# Shaping a minibinder for human C11orf68

Target, human UPF0696 protein C11orf68: EDGFTAEHLAAEAMAADMDPWLVFDARTTPATELDAWLAKYPPSQVTRYGDPGSPNSEPVGWIAVYGQGYSPNSGDVQGLQAAWEALQTSGRPITPGTLRQLAITHHVLSGKWLMHLAPGFKLDHAWAGIARAVVEGQLQVAKVSPRAKEGGRQVICVYTDDFTDRLGVLEADSAIRAAGIKCLLTYKPDVYTYLGIYRANRWHLCPTLYESRFQLGGSARGSRVLDRANNVELT

Starting binder, 92 residues: SVTIRVEIRKGDRRYRFYWVVDSPEELRRFIELILEWLRYLGVDEVTVEVKADSPEEAREIAEILRELFKELGFKDVTIRVEGDKVEVTGTL

Computed backbone of the complex, before any changes:
């Protein structure tokens, strides 16, 4: 039964991607409207399926904020997936370097910092801080899951444009910390998601590239960031 | 392990999802879950492509997929088995 938990989460993620999203798009919506929108749709109260008494009457897959600089994905995901299939049958070694090169070749370079929080004030406050950072231009795109029927932790995803640009990824971590977020963050390149590669896989690939831990004092950036692939602290 | 690709048409939109599962038994349960969700979401057409470890396994998987599409009410079901690959398409 524990072996089906990952499959249930994957299937639910597919369904969430395909359901309607609640979006604040700074490219078309004045920044002065953000606080009212956040008050209307706190992620701890927006329900996945439109439960009675919630602010949404229809299913919501994701709650998202797009910054002024947001540009829709331009990567060649279909070409990436085709090349991945060919690689699997080629007999060539599959390594983290292989995945990095596929991502570069097909321009599928986005990635995301992830945080998991229980429903309630801390989640809503964290989301509000992230949403403001996106609208103010310190971050580009973020989304948060709505509240599920059984409850449980929700996820905030903060996107970056290029996981191979370490400085850009670290700048996003700093912006998240400047928004007052102290929980553990993990960073996952989107290439792993598009190829269906999760934690347990036969190639022993680790989809988590970086791990960020909040740290008081000593560090100007306010966090310690570990490179999981090389087991090296970056900060 | 078994590689799954699911292509979906819903209105003017097309989606593609890609998964790897460890065994044919897990495949059945996973695909059933996927197809139930897609039926609930009201998609127009679903194509499931599975790459098995052998042609014999592919034929076993083809029968599993045939039963699932039928049980879940998909129409116009077409099935192709070529070597170690199975492709099943159905509409709602």
């Amino acid at each position: 039964e524990d072996g089906f938990t990952a499959e249930h989460l994957a299937a639910e993620a597919m369904a969430a991607d395909m359901d309607p999203w609640l979006v604040f798009d700074a490219r078309t919506t004045p920044a002065t409207e953000l606080d009212a929108w956040l008050a209307k749709y706190p992620p701890s109260q927006v329900t996945r399926y439109g439960d009675p008494g919630s602010p949404n009457s229809e299913p919501v897959g994701w709650i998202a904020v797009y910054g002024q600089g947001y540009s829709p994905n331009s990567g060649d995901v279909q070409g990436l997936q085709a090349a991945w299939e060919a690689l699997q049958t080629s007999g060539r070694p599959i390594t983290p370097g292989t995945l990095r090169q596929l991502a570069i070749t097909h321009h599928v370079l986005s990635g995301k910092w992830l945080m998991h929080l229980a429903p309630g004030f801390k989640l809503d406050h964290a989301w509000a801080g992230i949403a403001r950072a996106v609208v103010e231009g310190q971050l580009q795109v973020a989304k948060v899951s709505p509240r599920a029927k059984e409850g449980g932790r929700q996820v905030i995803c903060v996107y970056t444009d290029d996981f191979t640009d370490r400085l850009g990824v670290l700048e996003a971590d700093s912006a998240i910390r400047a928004a007052g977020i102290k929980c553990l963050l993990t960073y996952k390149p989107d290439v792993y998601t598009y190829l269906g590669i999760y934690r347990a896989n036969r190639w022993h690939l680790c989809p988590t590239l970086y791990e960020s831990r909040f740290q008081l004092g000593g560090s100007a950036r306010g966090s310690r960031v570990l490179d999981r692939a090389n087991n090296v602290e970056l900060t | 392990s078994v590689t799954i690709r699911v292509e979906i048409r819903k209105g003017d939109r097309r989606y593609r999802f890609y998964w790897v599962v460890d065994s044919p038994e897990e495949l059945r349960r996973f695909i059933e879950l996927i197809l139930e969700w897609l039926r609930y979401l009201g998609v127009d057409e679903v194509t499931v492509e599975v790459k098995a470890d052998s042609p014999e396994e592919a034929r076993e998987i083809a029968e599993i997929l045939r039963e699932l599409f039928k049980e879940l009410g998909f129409k116009d079901v077409t099935i192709r088995v070529e070597g170690d690959k199975v492709e099943v398409t159905g509409t709602l």

The binder's first helix lies against a target helix running from Glu7 to Met18. Its second strand reaches target Met14, Met18, Trp84, Glu85 and Tyr198, and its N-terminus meets target Arg202.

All structures and binding effects here are computed, not measured, and may be mistaken. Each variant is compared with its parent, the best design so far.

## The third strand and the N-terminus

Problem 1. What does p.Arg14Thr/p.Lys51Trp, in the binder's second and third strands, do?

Solution. The modelled interface improves greatly, and both substitutions carry forward. Lys51 only grazes target Thr89, whereas the broad Trp51 ring rests against target Glu85 and Gln88. Binder Thr3 gains a hydrogen bond to target Trp84. Position 14 makes no lasting contact before or after, but the credit cannot be divided.

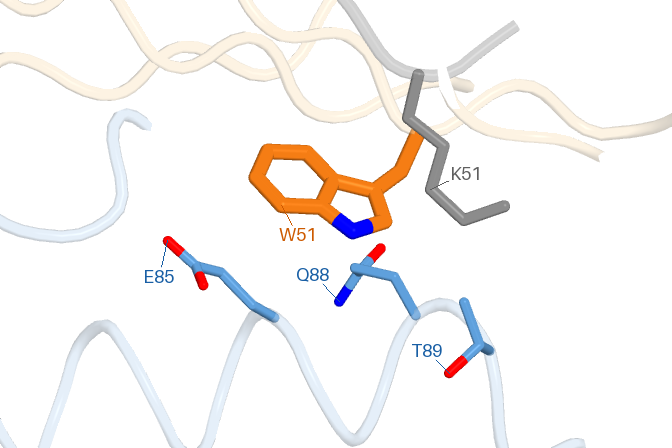
p.Lys51Trp, with the old side chain gray, the new one orange, and target Glu85, Gln88 and Thr89 blue. Only one of the repeated predictions is pictured each time, with dashes for its possible hydrogen bonds; the text counts only contacts that most of the models share.

Problem 2. How does the smaller side chain of p.Trp51Leu fare?

Solution. It is predicted to be harmless, and the parent stays. Leucine still touches target Glu85 but not Gln88, and binder Thr3 loses its bond to target Trp84, so those lost contacts appear dispensable.

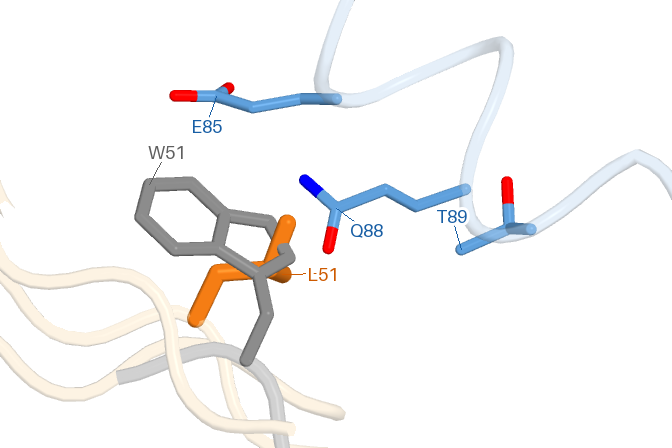
p.Trp51Leu beside target Glu85, Gln88 and Thr89.

Problem 3. What follows from p.Ser1Asp/p.Trp51Lys?

Solution. The calculation favors this variant, which becomes the parent. Ser1 hydrogen-bonds to the backbone of target Arg202; the negative Asp1 instead forms a salt bridge with that arginine and touches target Trp203. Binder Glu26 gains a hydrogen bond to target Tyr198. Lys51 scarcely reaches the target, so the tryptophan's packing is not essential.

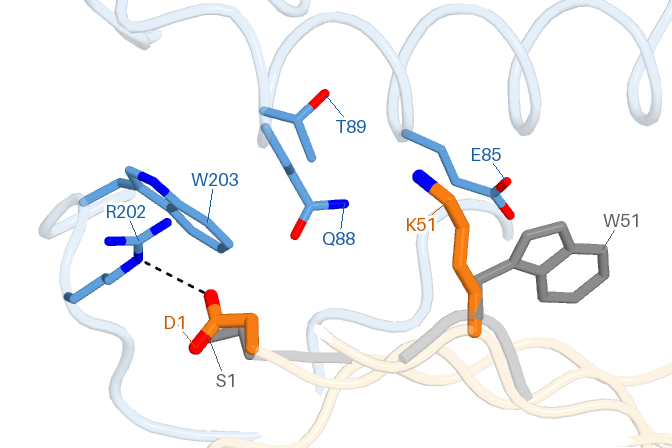
p.Ser1Asp/p.Trp51Lys near target Glu85, Arg202 and Trp203, with the old binder laid onto the new pose.

Problem 4. What happens with p.Asp1Ser/p.Glu36Arg, which also reverses a charge on the binder's first helix?

Solution. The modelled interface holds about level, and the parent stays. Ser1 trades the salt bridge for a hydrogen bond to target Gln88, which may compensate. Neither residue at position 36 steadily engages the target.

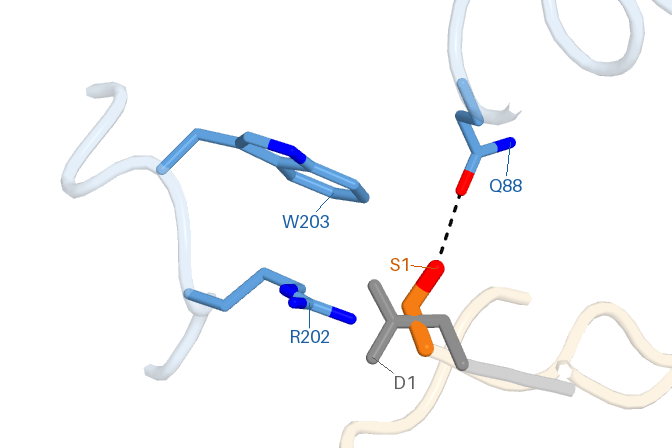
p.Asp1Ser among target Gln88, Arg202 and Trp203.

Problem 5. And p.Asp1Ser/p.Lys10Leu, reaching into the first strand?

Solution. The pair is computed to be strongly unfavorable. The salt bridge at position 1 disappears, while Leu10 merely brushes target Met18, where lysine has no stable contact. Binder Val20 loses its backbone hydrogen bond to target Gly196, and binder Glu26 its links to target Tyr198 and Arg199. A looser hold on this loop may explain the result.

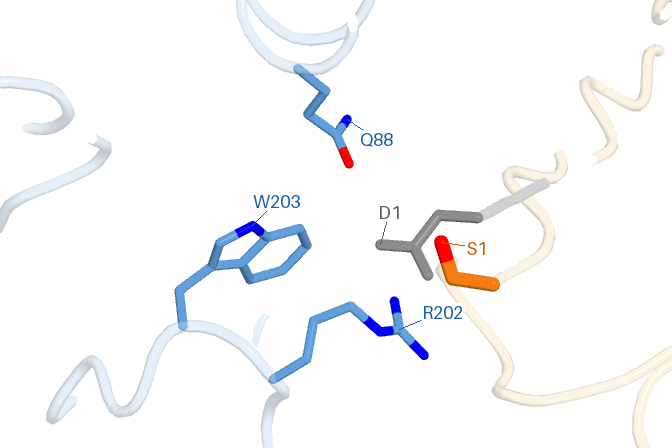
p.Asp1Ser with target Gln88, Arg202 and Trp203.

Problem 6. What about p.Asp1Ser/p.Thr3Leu, at the start of that strand?

Solution. The modelled interface deteriorates sharply. Ser1 offers target Arg202 a hydrogen bond in place of the salt bridge. Thr3 only skims target Glu85 and Gln88, while Leu3 presses on Glu85, and binder Trp19 leaves target Met14. A larger, nonpolar side chain may fit this polar patch poorly.

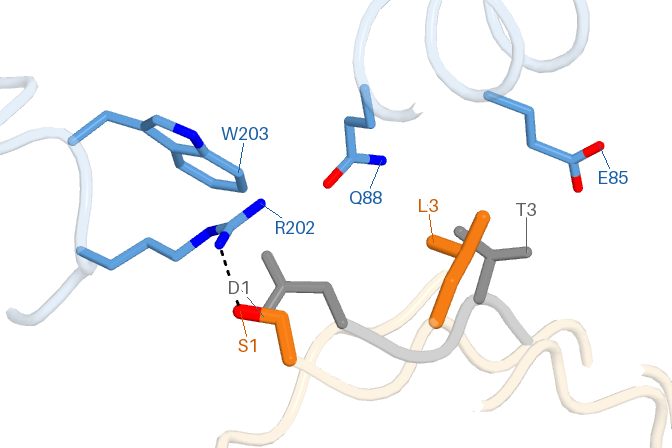
p.Asp1Ser/p.Thr3Leu facing target Glu85, Gln88 and Arg202.

## The first helix and the strands beside it

Problem 7. How does p.Asp1Ser/p.Tyr40Arg compare?

Solution. It is predicted to be helpful and becomes the parent. Ser1 leaves target Arg202 for a hydrogen bond to target Gln88. On the binder helix, Arg40 gives up tyrosine's faint touch on target Tyr49, and Arg29 meets target Glu7. These shifts do not clearly explain the gain.

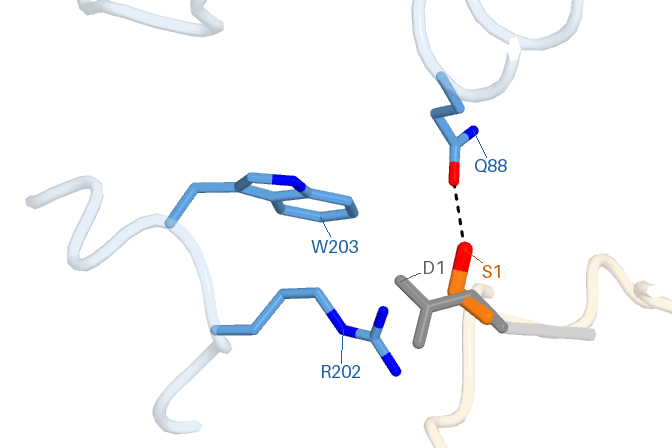
p.Asp1Ser near target Gln88, Arg202 and Trp203.

Problem 8. What comes of exchanging rings for flexible chains in p.Tyr15Met/p.Phe30Met?

Solution. The calculation strongly disfavors it. In the parent, Tyr15 on the second strand covers target Met18, and helical Phe30 sits against target Glu7, Ala10 and Tyr198. The variant cannot be placed reliably, so its contacts are unknown. One or both rings probably help seat the binder.

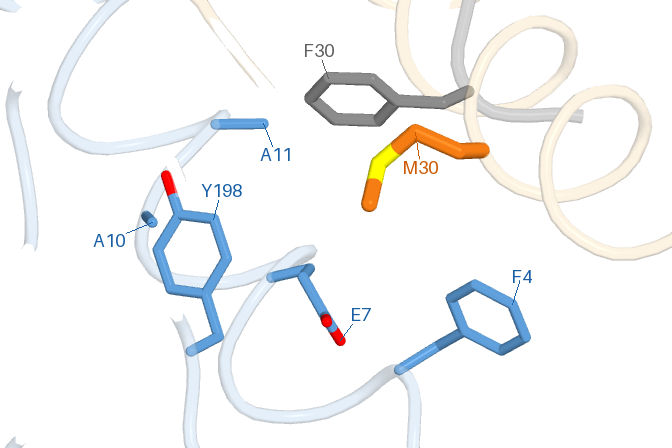
p.Phe30Met with target Glu7, Ala10 and Tyr198.

Problem 9. Does p.Val20Ile/p.Arg40Tyr change the picture?

Solution. The pair is computed to be roughly neutral, and the parent stays. On the second strand, Ile20, beta-branched like valine, keeps the backbone bond to target Gly196 and adds contact with target Trp84. Tyr40 again grazes target Tyr49.

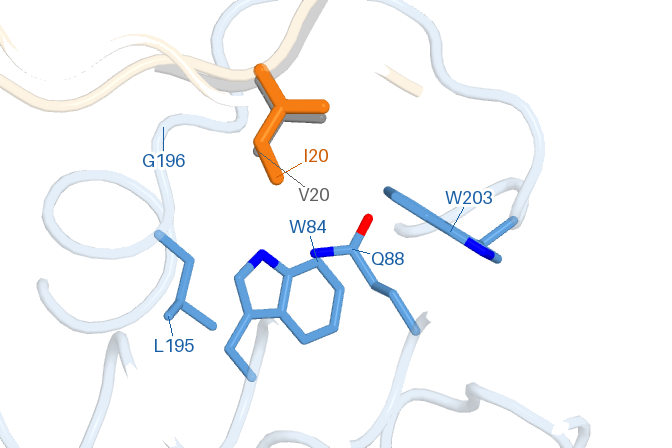
p.Val20Ile beside target Trp84, Gly196 and Trp203.

Problem 10. What do the tyrosines of p.Thr3Tyr/p.Phe30Tyr bring?

Solution. Together they are predicted to be very harmful. Tyr3 reaches further than threonine, lying against target Trp84 and Glu85 and hydrogen-bonding to target Gln88. However, Tyr30 exchanges target Tyr198 for Ala6, binder Tyr18 loses its hydrogen bond to target Glu85, and binder Trp19 leaves target Met14. The added contacts seem to displace more useful ones.

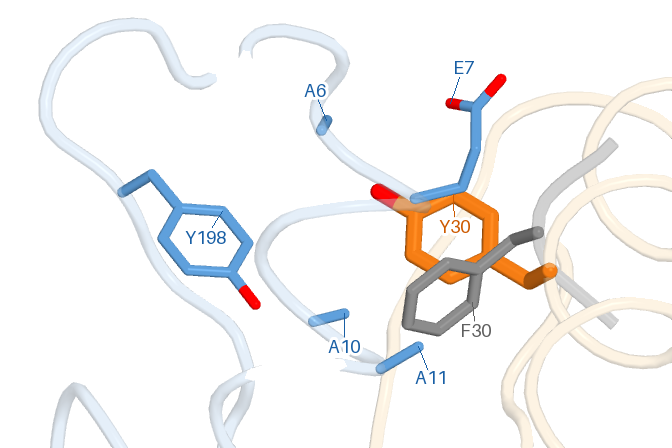
p.Phe30Tyr among target Ala6, Glu7, Ala10 and Tyr198.

## Around target Glu85 and the Gly196 loop

Problem 11. What is the effect of p.Arg40Tyr/p.Lys51Arg?

Solution. The modelled interface improves slightly, giving a new parent. Lys51 hardly touches target Glu85, but Arg51 forms a salt bridge with it, plausibly through its longer reach and forked charged group. Position 40 has no steady contact either way, making Arg51 the likelier, though unproven, contributor.

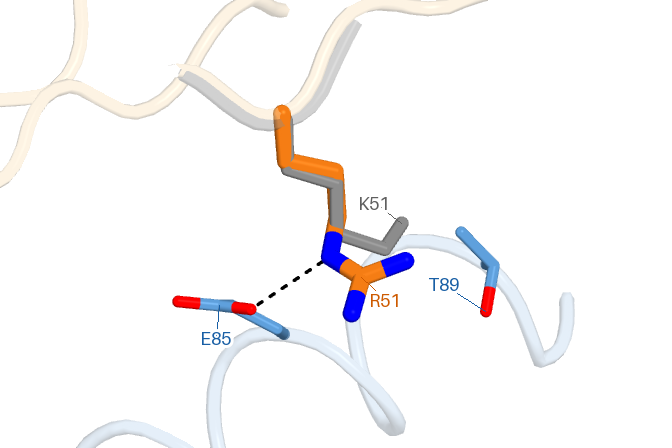
p.Lys51Arg beside target Glu85 and Thr89.

Problem 12. Binder Glu26 sits near target Glu7, a like charge. How does p.Glu26Arg/p.Arg51Lys fare?

Solution. It is slightly disfavored by the calculation. Helical Arg26 pairs with target Glu7 but surrenders glutamate's bonds to target Tyr198 and Arg199, and binder Val20 loses its backbone bond. Lys51 also drops the bridge to target Glu85, so the charge reversal itself may cost little.

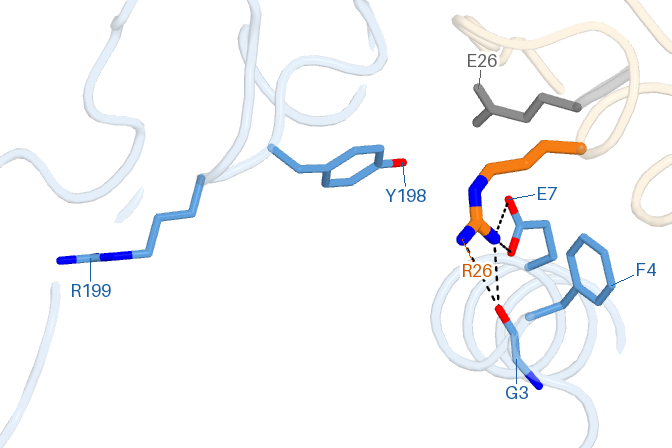
p.Glu26Arg with target Phe4, Glu7, Tyr198 and Arg199.

Problem 13. What happens with a ring on the second strand, in p.Val20Phe/p.Arg51Lys?

Solution. The modelled interface deteriorates. Phe20 spreads across the target loop, and its backbone bonds to target Tyr198 instead of Gly196. Binder positions 5 and 51 both lose their salt bridges with target Glu85. The ring may shift the sheet, although its effect is not isolated.

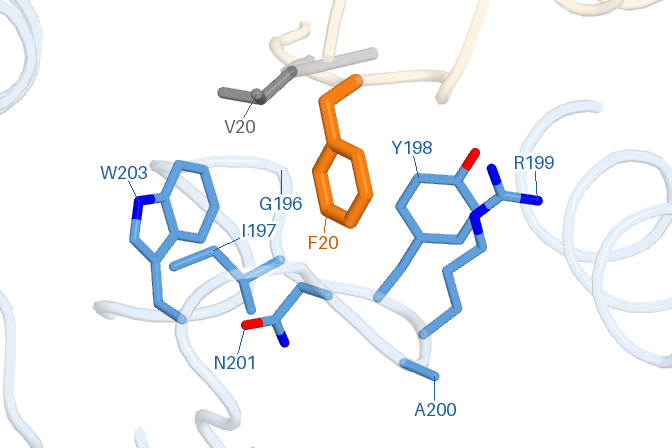
p.Val20Phe against target Gly196, Tyr198, Arg199 and Trp203.

Problem 14. How does p.Phe30Tyr/p.Arg51Lys behave, with binder Thr3 left in place?

Solution. It is computed to be unfavorable. Tyr30 again touches target Ala6 instead of Tyr198, binder Trp19 and Val20 lose their holds on that same target loop, and Lys51 lacks the bridge to target Glu85. Both Tyr30 variants suggest that the added hydroxyl fits poorly, though neither tests it alone.

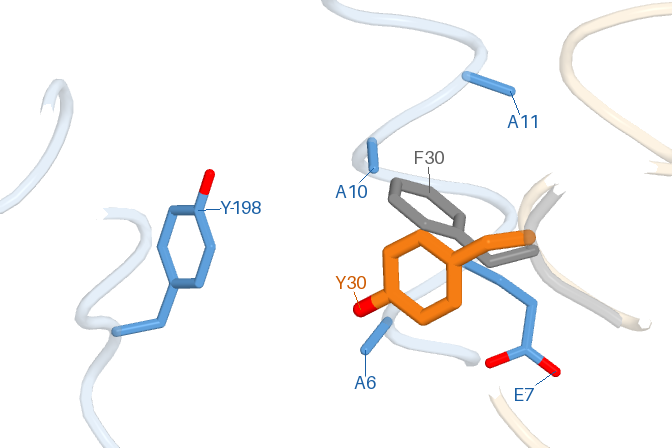
p.Phe30Tyr near target Ala6, Glu7, Ala10 and Tyr198.

## The whole interface

The best design is variant 11: SVTIRVEIRKGDRTYRFYWVVDSPEELRRFIELILEWLRYLGVDEVTVEVRADSPEEAREIAEILRELFKELGFKDVTIRVEGDKVEVTGTL

It differs from the start by p.Arg14Thr/p.Lys51Arg, and its confidently modelled interface is greatly improved. Thr14 persists in every improved parent and may matter, although no contact explains why.

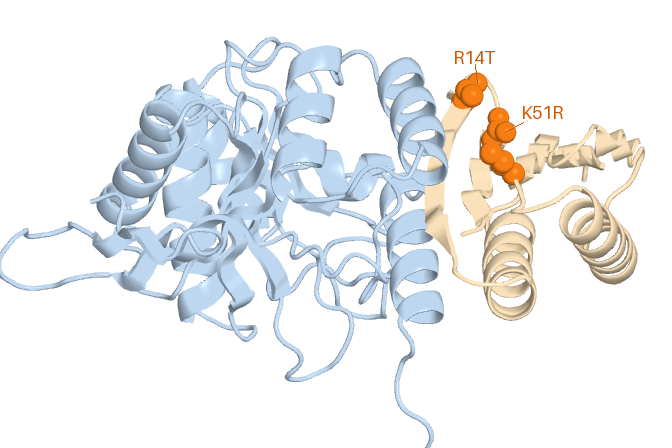
The final complex, with the target pale blue, the binder pale orange, and binder Thr14 and Arg51 as orange spheres.

The predictions favor a nonpolar binder face over the target's Glu7 to Met18 helix: Ile8, Tyr15, Phe17 and Trp19 from the sheet, with Phe30, Leu33, Ile34, Trp37, Leu38 and Leu41 from the helix. Most of these are supported by modelled contacts alone.

Around that core, they favor binder Arg5, Tyr18 and Arg51 meeting target Glu85, binder Glu26 engaging target Tyr198 and Arg199, and valine or isoleucine at position 20, bonded through its backbone to target Gly196. Binder positions 1, 36 and 40 appear tolerant.

They disfavor variants with bulky residues at binder position 3, leucine at 10, phenylalanine at 20, tyrosine at 30, or methionines at 15 and 30, each a warning drawn from paired substitutions.